# A nanobody against a LIM zinc-binding protein

The surface covered by this nanobody had two parts: an exposed β-strand rich in aromatic side chains, and a tryptophan on a short helical turn flanked by charged loops. Both belonged to the target, a LIM zinc-binding domain-containing protein from Nitrososphaerota. Every structure and binding outcome described here was computed, not measured.

Target sequence: MHIFGKKEIVNCAVCGKELGRYKYKPGEEWGIEGLLCSDCHIEKTKEFMLKKVEAPDICAICGKEITGDSNKPRWQWEMEQGDLLCKSCFEKKDTDYNKKTNFCAVCNGKLSMFYYHPKPAWHIEGNLCRNCWDSKNNNR

Starting nanobody: EVKLVESGGGLVQPGGSLRLSCAASGFTFEYNPSAWYRQTPGKQRDLVADINTRGDTDYGDSVKGRFTISRDNTKNTVYLQMNSLKPEDTAVYYCTANIVLRDEPGMSMKSWGQGTQVTVSS

Co-folded model of the target and the binder:
């Protein structure tokens, strides 16, 4: 302490009570500037914990609030960890995945035991039969 | 040569349990994802459970909570533990794997075992 005899008076940012020796920082997401007394810190902690528990899940595909059961993407879809989907987006993704794994993305023919991955430059989602892969690679 | 061999099927009473095994040769389950499917006569094959290379699992709605897929990398074997079996679980169960054969050009193979019969009857 470089200033002797000077007391810094700090008041709770919530209740206005003069703070003693112990001052508490608000949580980062509380939107409160300044310091809190113990009682207000406890009360705000409870308030914001309840708000986090009540926060709705957001569908990673359509961006809408998920009002029913949240659906975890299948690992095959390579979505971000922690992503959640509404039922309709989950079902559409599942249908598109099954189509991709069973049919050629170019000719719609049923894929055989062997299937080929498009090159990134072709901007094709899904898998190809041999003939379509060869044709695309030859630019014909 | 890629092979998948299922075992552990049989006849069981409702409420009983069975454990299916799928042994692989020609590739490893550690680096290639796998699944169990089932089929009743005249119907399409239905996904029962799958497991990725990281050990993440997924289940069909009708078996969730009753069946467990697992993998033993040292035995190169995938398992399906089936508990609380019901008559509607009667089917031929197939082990599958998606095997990456080549990175350039990217080529993969979907392999199926011959299937093992599971029959649940009173």
């Amino acid at each position: 302490m470089h200033i002797f005899g000077k007391k810094e008076i700090v008041n709770c940012a919530v209740c206005g009570k003069e703070l003693g020796r112990y001052k508490y920082k608000p949580g980062e997401e509380w939107g409160i500037e300044g310091l809190l007394c113990s009682d207000c810190h406890i009360e705000k902690t409870k308030e914001f914990m309840l708000k986090k528990v009540e926060a709705p899940d957001i569908c990673a595909i359509c961006g809408k609030e998920i009002t029913g059961d949240s659906n975890k993407p299948r690992w095959q879809w390579e979505m971000e960890q922690g992503d959640l989907l509404c039922k309709s987006c989950f079902e559409k993704k599942d249908t598109d995945y099954n189509k991709k794994t069973n049919f050629c993305a170019v000719c719609n023919g049923k894929l055989s035991m062997f299937y080929y991955h498009p090159k990134p430059a072709w901007h094709i989602e899904g898998n190809l039969c041999r003939n379509c892969w060869d044709s695309k690679n030859n630019n014909r | 040569e890629v092979k998948l061999v299922e075992s552990g099927g049989g006849l069981v009473q409702p409420g009983g349990s069975l454990r299916l095994s799928c042994a692989a040769s020609g590739f490893t389950f550690e680096y290639n994802p796998s699944a169990w499917y089932r089929q009743t006569p005249g119907k399409q094959r239905d996904l029962v459970a799958d497991i990725n290379t990281r050990g993440d699992t997924d289940y069909g709605d009708s078996v969730k909570g009753r069946f467990t897929i697992s993998r033993d990398n040292t035995k190169n074997t995938v398992y399906l533990q089936m508990n609380s079996l019901k008559p509607e679980d009667t089917a031929v169960y197939y082990c599958t794997a998606n095997i990456v054969l080549r990175d350039e050009p990217g080529m993969s193979m979907k392999s199926w075992g011959q299937g093992t019969q599971v029959t649940v009857s009173s």

Numbering runs sequentially along each chain and follows no antibody scheme. All substitutions were in the nanobody, each made on the working design, meaning the best so far.

## 1. Met107Tyr

Met107 in CDR3 rested against the target's Tyr116. Tyrosine here was predicted to be harmful. The variant could not be placed reliably on the target, so no contacts explained why.

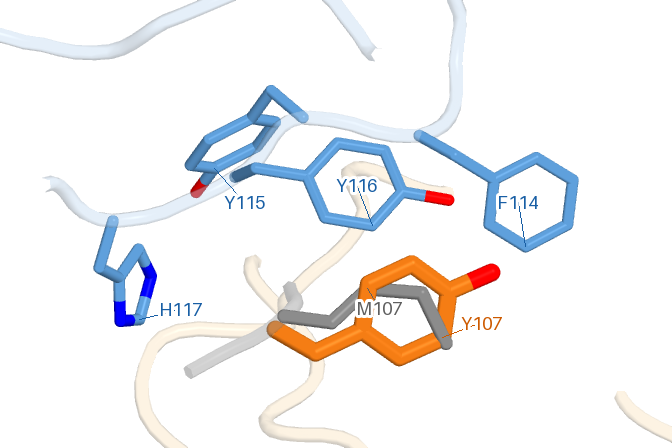
Met107Tyr overlaid on the earlier pose, with the old side chain gray, the new one orange and target residues Phe114 to His117 blue. Only one of the repeated predictions is pictured each time, with dashes for its possible hydrogen bonds; only those that persist from model to model count as bonds in the text.

## 2. Asp50Leu

Asp50 in CDR2 lay against the target's Trp75 and hydrogen-bonded to both it and Gln76. Leucine was predicted to destabilize the complex. No dependable binding mode emerged; perhaps leucine kept bulk beside the tryptophan while giving up the polar bonds.

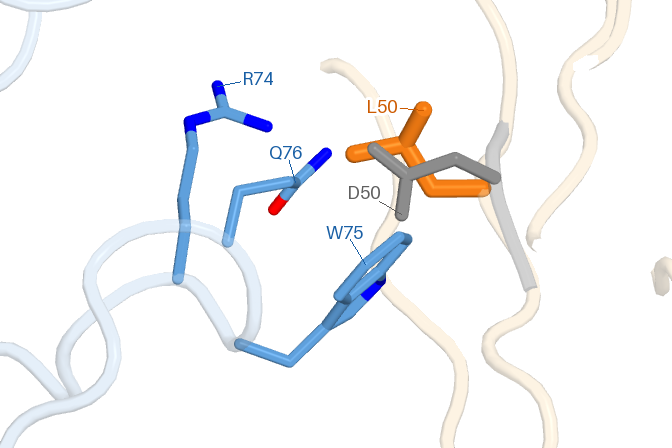
Asp50Leu overlaid on the earlier pose, beside target Arg74, Trp75 and Gln76.

## 3. Glu104Pro

Glu104 in CDR3 only grazed the target's Lys119. The prediction for proline was harmful. The nanobody's placement became uncertain, possibly because the proline ring restricted the loop's backbone.

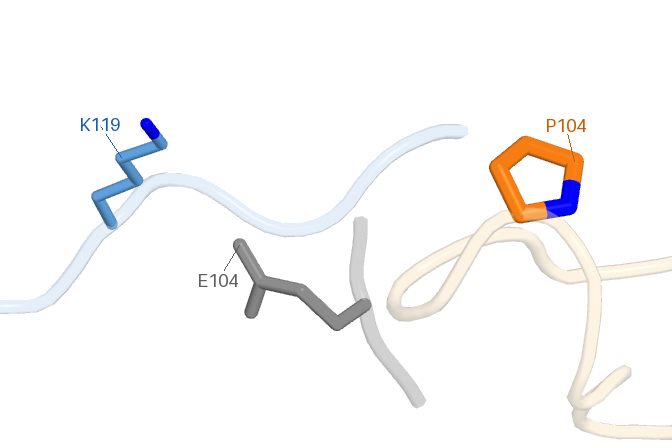
Glu104Pro overlaid on the earlier pose, near target Lys119.

## 4. Asp50Gly

Glycine removed the Asp50 side chain, which had bonded to the target's Trp75 and Gln76. This was predicted to stabilize the complex greatly, and the variant became the working design.

Gly50 itself hardly reached Trp75, but the nanobody's Ala35 and framework Leu47 now met the tryptophan, and its Ser34 backbone hydrogen-bonded to it, while Pro33 lost contact. The vacated space probably let the indole settle into the nanobody's surface, a fit worth more than the aspartate's bonds.

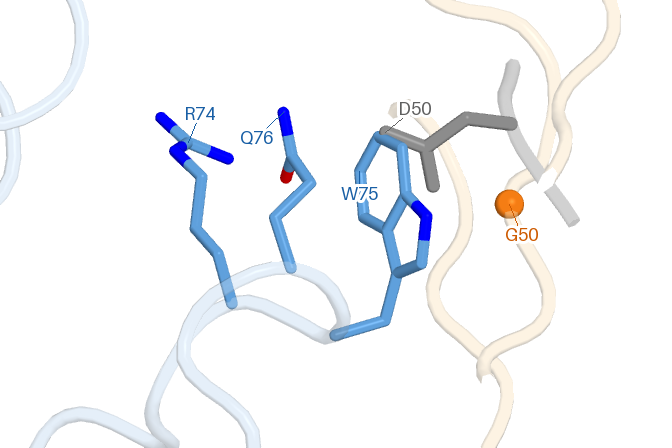
Asp50Gly with target Arg74, Trp75 and Gln76.

## 5. Gly106Tyr

Gly106 in CDR3 shared a main-chain hydrogen bond with the target's His117. Tyrosine was predicted to be harmful. The bond survived and the ring reached target Lys119 and Trp133, but the nanobody's Pro105 left Trp133 and its Thr53 lost a bond to target Glu78. The large ring may have displaced better contacts than it made.

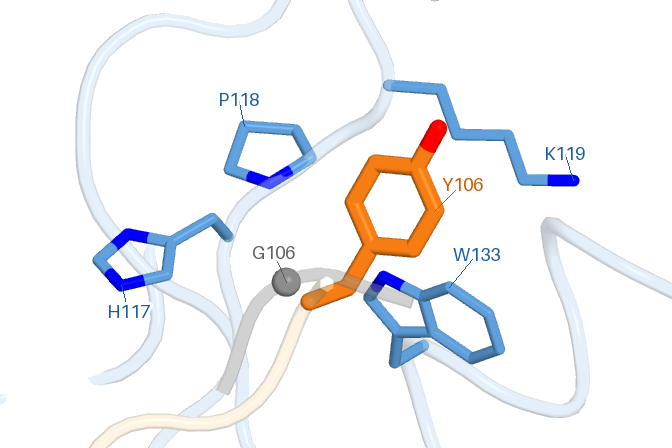
Gly106Tyr with target His117, Pro118, Lys119 and Trp133.

## 6. Gly106Ser

The same glycine, paired with the backbone of target His117, next became serine. Predicted to be helpful, this substitution was carried forward.

Ser106 kept the pairing and both leaned on and hydrogen-bonded to His117. The nanobody's Glu104 gained a salt bridge to target Lys119, although its Met109 left target Met113. A modest side chain probably added contact with the histidine without crowding the loop.

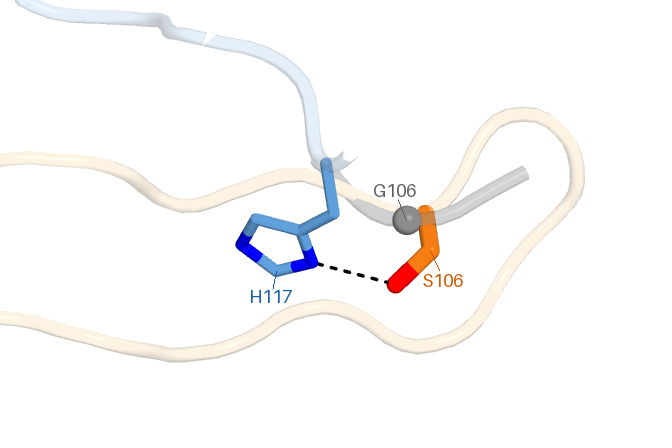
Gly106Ser with target His117.

## 7. Asn52Ile

Asn52 in CDR2 touched the target's Trp75 and Glu78 and hydrogen-bonded to the Trp75 backbone. With isoleucine, the complex was predicted to be destabilized.

Both packing contacts remained, but the bond disappeared, as did the neighboring Thr53's hold on target Glu78. A salt bridge from nanobody Asp58 to target Lys72 did not compensate. A branched, nonpolar side chain seemed ill suited to this polar rim.

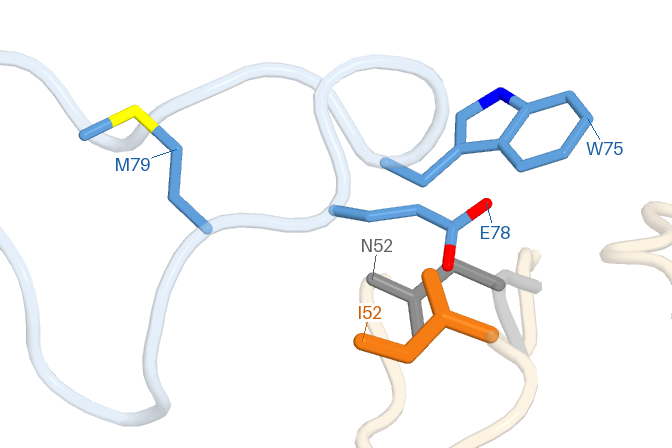
Asn52Ile with target Trp75, Glu78 and Met79.

## 8. Ser106Ile

Ser106 held the target's His117 through both backbone and side chain. Isoleucine was predicted to be harmless but no better, so serine stayed. Ile106 preserved the main-chain bond and packing, while nanobody Val100 gained contact with His117 and Ser108 lost a backbone bond to it. The hydroxyl at 106 therefore appeared dispensable.

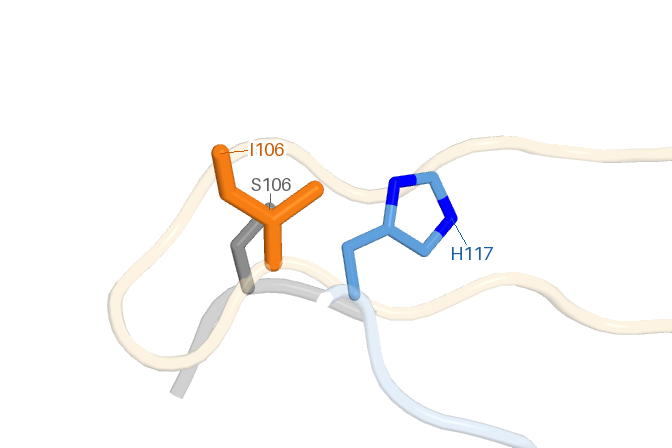
Ser106Ile with target His117.

## 9. Gly50Asp

Gly50, scarcely in contact with the target's Trp75, was changed back to aspartate. The reversal was predicted to be very harmful. Bonds to target Trp75 and Gln76 returned, but the nanobody's Ala35 lost the tryptophan, and its Asn52 lost both the Trp75 backbone bond and contact with target Glu78. This supported the idea that the tryptophan needed room.

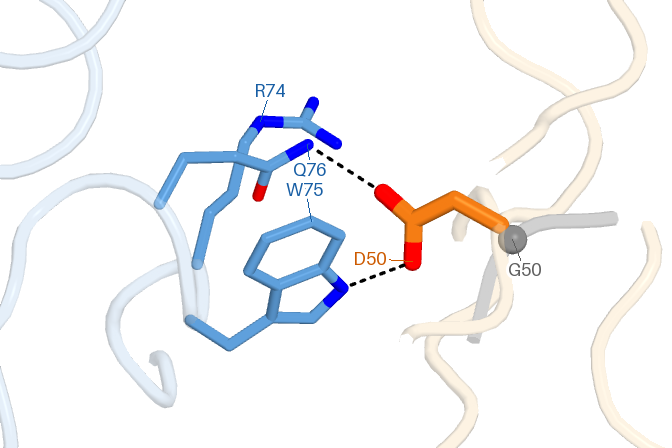
Gly50Asp with target Arg74, Trp75 and Gln76.

## 10. Arg54His

Arg54 in CDR2 hydrogen-bonded to the backbone of the target's Glu78. Histidine left predicted stability about unchanged and was not kept. It merely brushed target Glu78 and Met79, and nanobody Asn52 lost its bond to target Trp75. Neither hydrogen bond seemed decisive.

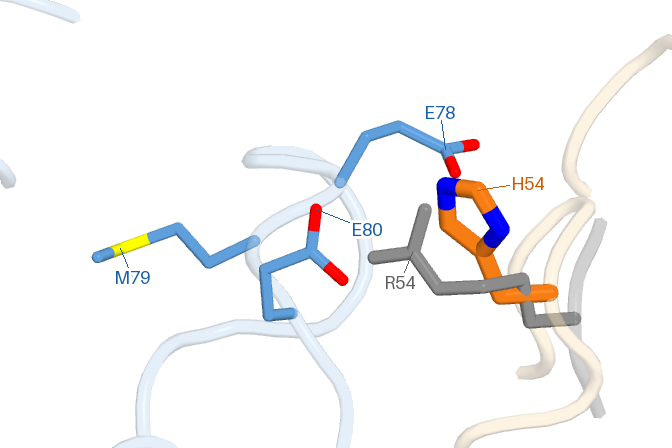
Arg54His with target Glu78, Met79 and Glu80.

## 11. Ser34Phe

Ser34 in CDR1 bonded to the target's Trp75 through its own backbone. Phenylalanine was predicted to be harmless, and the working design stood. The bond persisted, and nanobody Val100 picked up target His117. The side chain probably mattered little because the main chain made the contact.

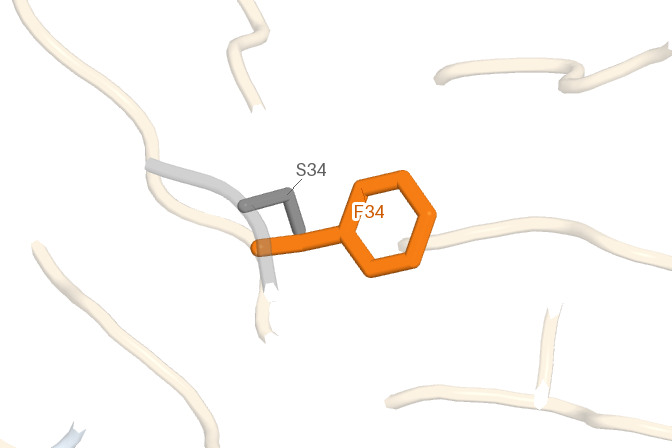
Ser34Phe, with no target residue near enough to be drawn.

## 12. Asn52Val

Valine replaced Asn52, which sat against the target's Trp75 and Glu78 and bonded to the Trp75 backbone. It was predicted to destabilize the complex.

Like isoleucine, valine kept the packing without the bond. New contacts, from nanobody Asp58 to target Lys72 and nanobody Asn98 to target Tyr97, did not rescue it. Since Arg54His had lost the same bond without penalty, β-branching or lost polarity may have mattered more.

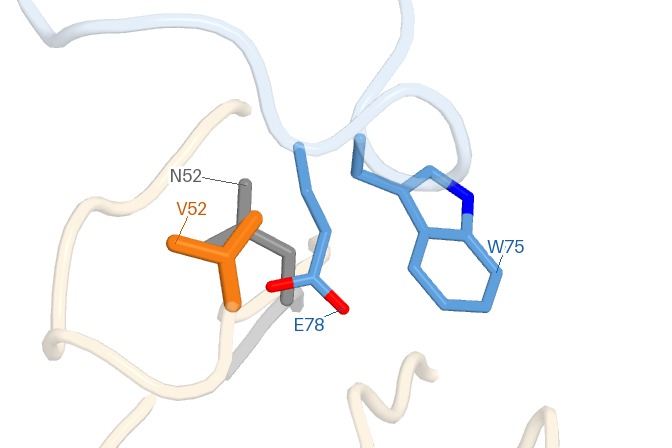
Asn52Val with target Trp75 and Glu78.

## 13. Met107Pro

Met107 now lay across the target's Phe114 and Tyr116. Proline was predicted to be severely harmful. No reliable complex was obtained, plausibly because proline distorted the extended stretch of CDR3 that paired with the target strand.

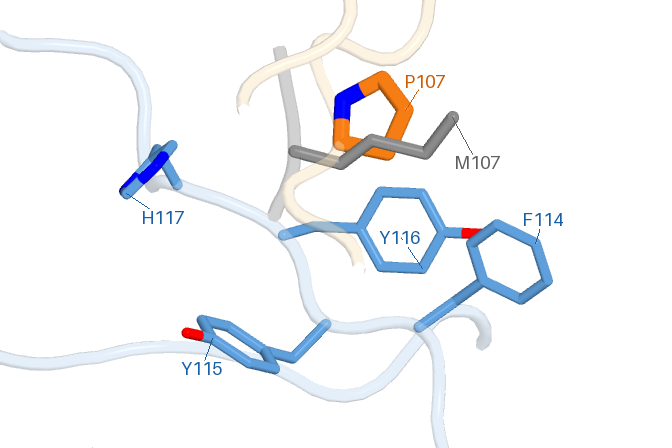
Met107Pro overlaid on the earlier pose, along target Phe114 to His117.

## 14. Ser108Phe

Ser108 in CDR3 paired backbones with the target's Tyr115, nestled against it and hydrogen-bonded to His117. Strong destabilization was predicted for phenylalanine. The binding geometry was unresolved, but the ring was probably too large for this polar niche.

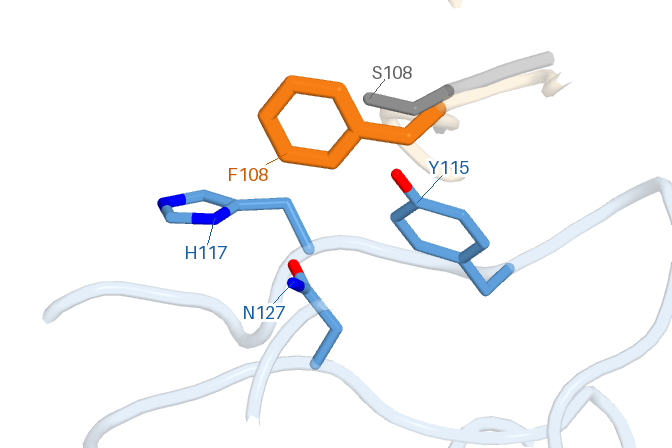
Ser108Phe overlaid on the earlier pose, with target Tyr115, His117 and Asn127.

## 15. Asp58Lys

Asp58 in CDR2 flanked the target's Trp75. Reversing its charge was predicted to be very harmful. Lysine still touched the tryptophan, but the nanobody's Thr53, Thr57 and Lys110 lost hydrogen bonds to target Glu78, Lys72 and Asn102, respectively. Repulsion from the target's Lys72 and Arg74 may have shifted the whole interface.

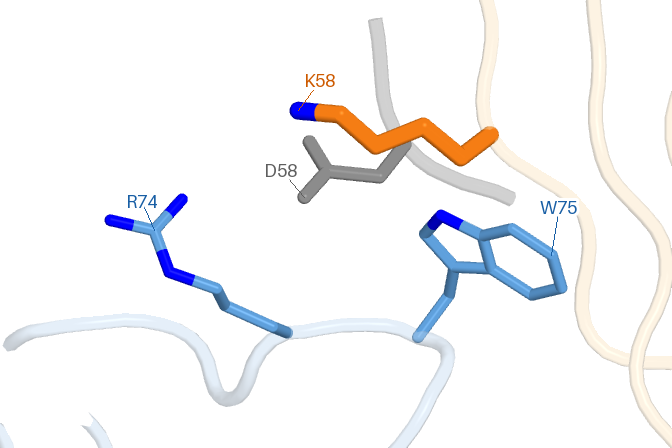
Asp58Lys with target Arg74 and Trp75.

## 16. Met107Tyr

Tyrosine again replaced Met107, which covered the target's Phe114 and Tyr116 in a working design carrying Gly50 and Ser106. This time it was predicted to be harmless, though it was not adopted. Tyr107 contacted the same two rings. The improved interface may have absorbed a substitution that the starting design could not.

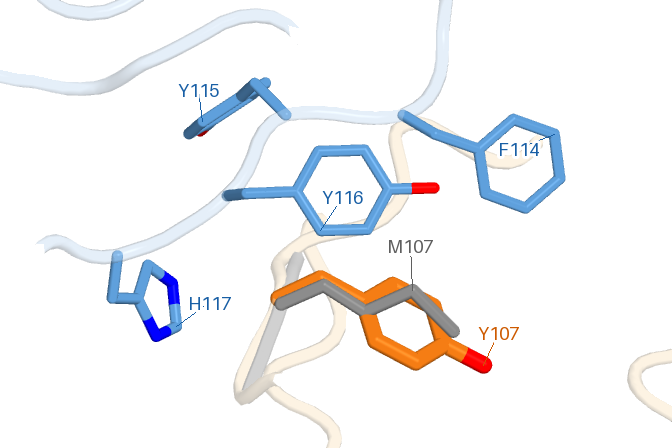
Met107Tyr with target Phe114 to His117.

## 17. Ser108Asn

Ser108, bonded to the target's Tyr115 and His117, became asparagine. The substitution was predicted to stabilize the complex and joined the working design.

Asn108 retained the pairing and packing with Tyr115 and a side-chain bond to His117, though not the backbone bond to that histidine. The nanobody's Met109 regained target Met113. A slightly longer polar group may have let the strands sit together better, but the contacts did not settle this.

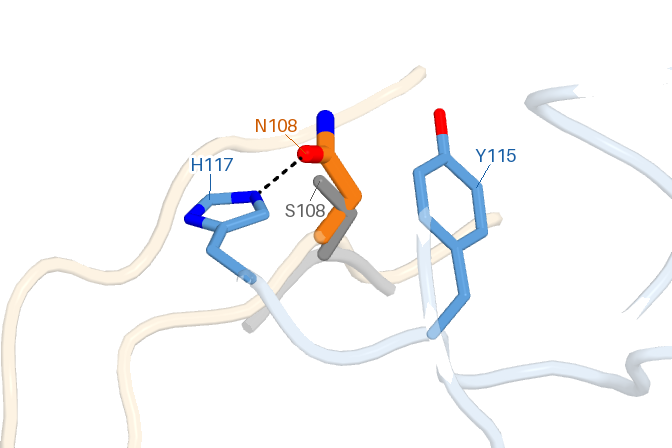
Asn108 in place of serine (Ser108Asn), with target Tyr115 and His117.

## The final design and what the target wants

The best design carried Asp50Gly, Gly106Ser and Ser108Asn, and was predicted to form a far more stable complex than the starting nanobody.

Final sequence: EVKLVESGGGLVQPGGSLRLSCAASGFTFEYNPSAWYRQTPGKQRDLVAGINTRGDTDYGDSVKGRFTISRDNTKNTVYLQMNSLKPEDTAVYYCTANIVLRDEPSMNMKSWGQGTQVTVSS

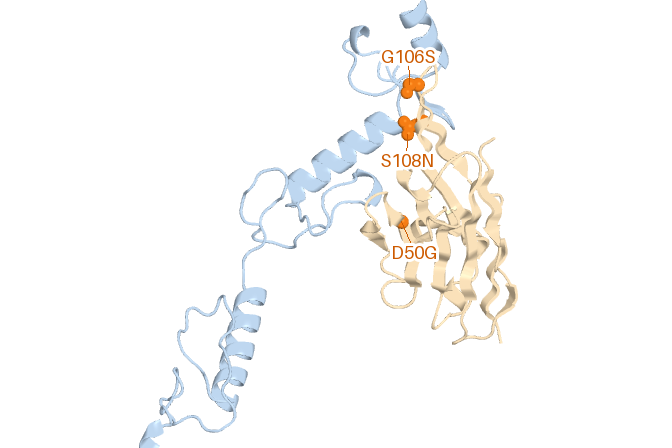
The final complex, with the target pale blue, the nanobody pale orange and the side chains that differ from the start as orange spheres.

Around the target's Trp75, the predictions favored space above all: glycine at nanobody position 50, with Ala35 and Leu47 lining the site. At the rim they preferred Asn52 to branched hydrophobic residues, and Asp58 to a positive charge near the target's Lys72 and Arg74.

Along the target strand, they favored a CDR3 whose positions 106, 108 and 110 paired backbones with target His117, Tyr115 and Met113. That meant a small or medium side chain at 106, a compact polar one at 108, preferably asparagine, and methionine or, in the improved design, tyrosine at 107 over the target's aromatic rings. Nanobody positions 34 and 54 each tolerated the one substitution tried. The predictions argued against aspartate or leucine at 50, proline at 104 or 107, and aromatic rings at 106 or 108.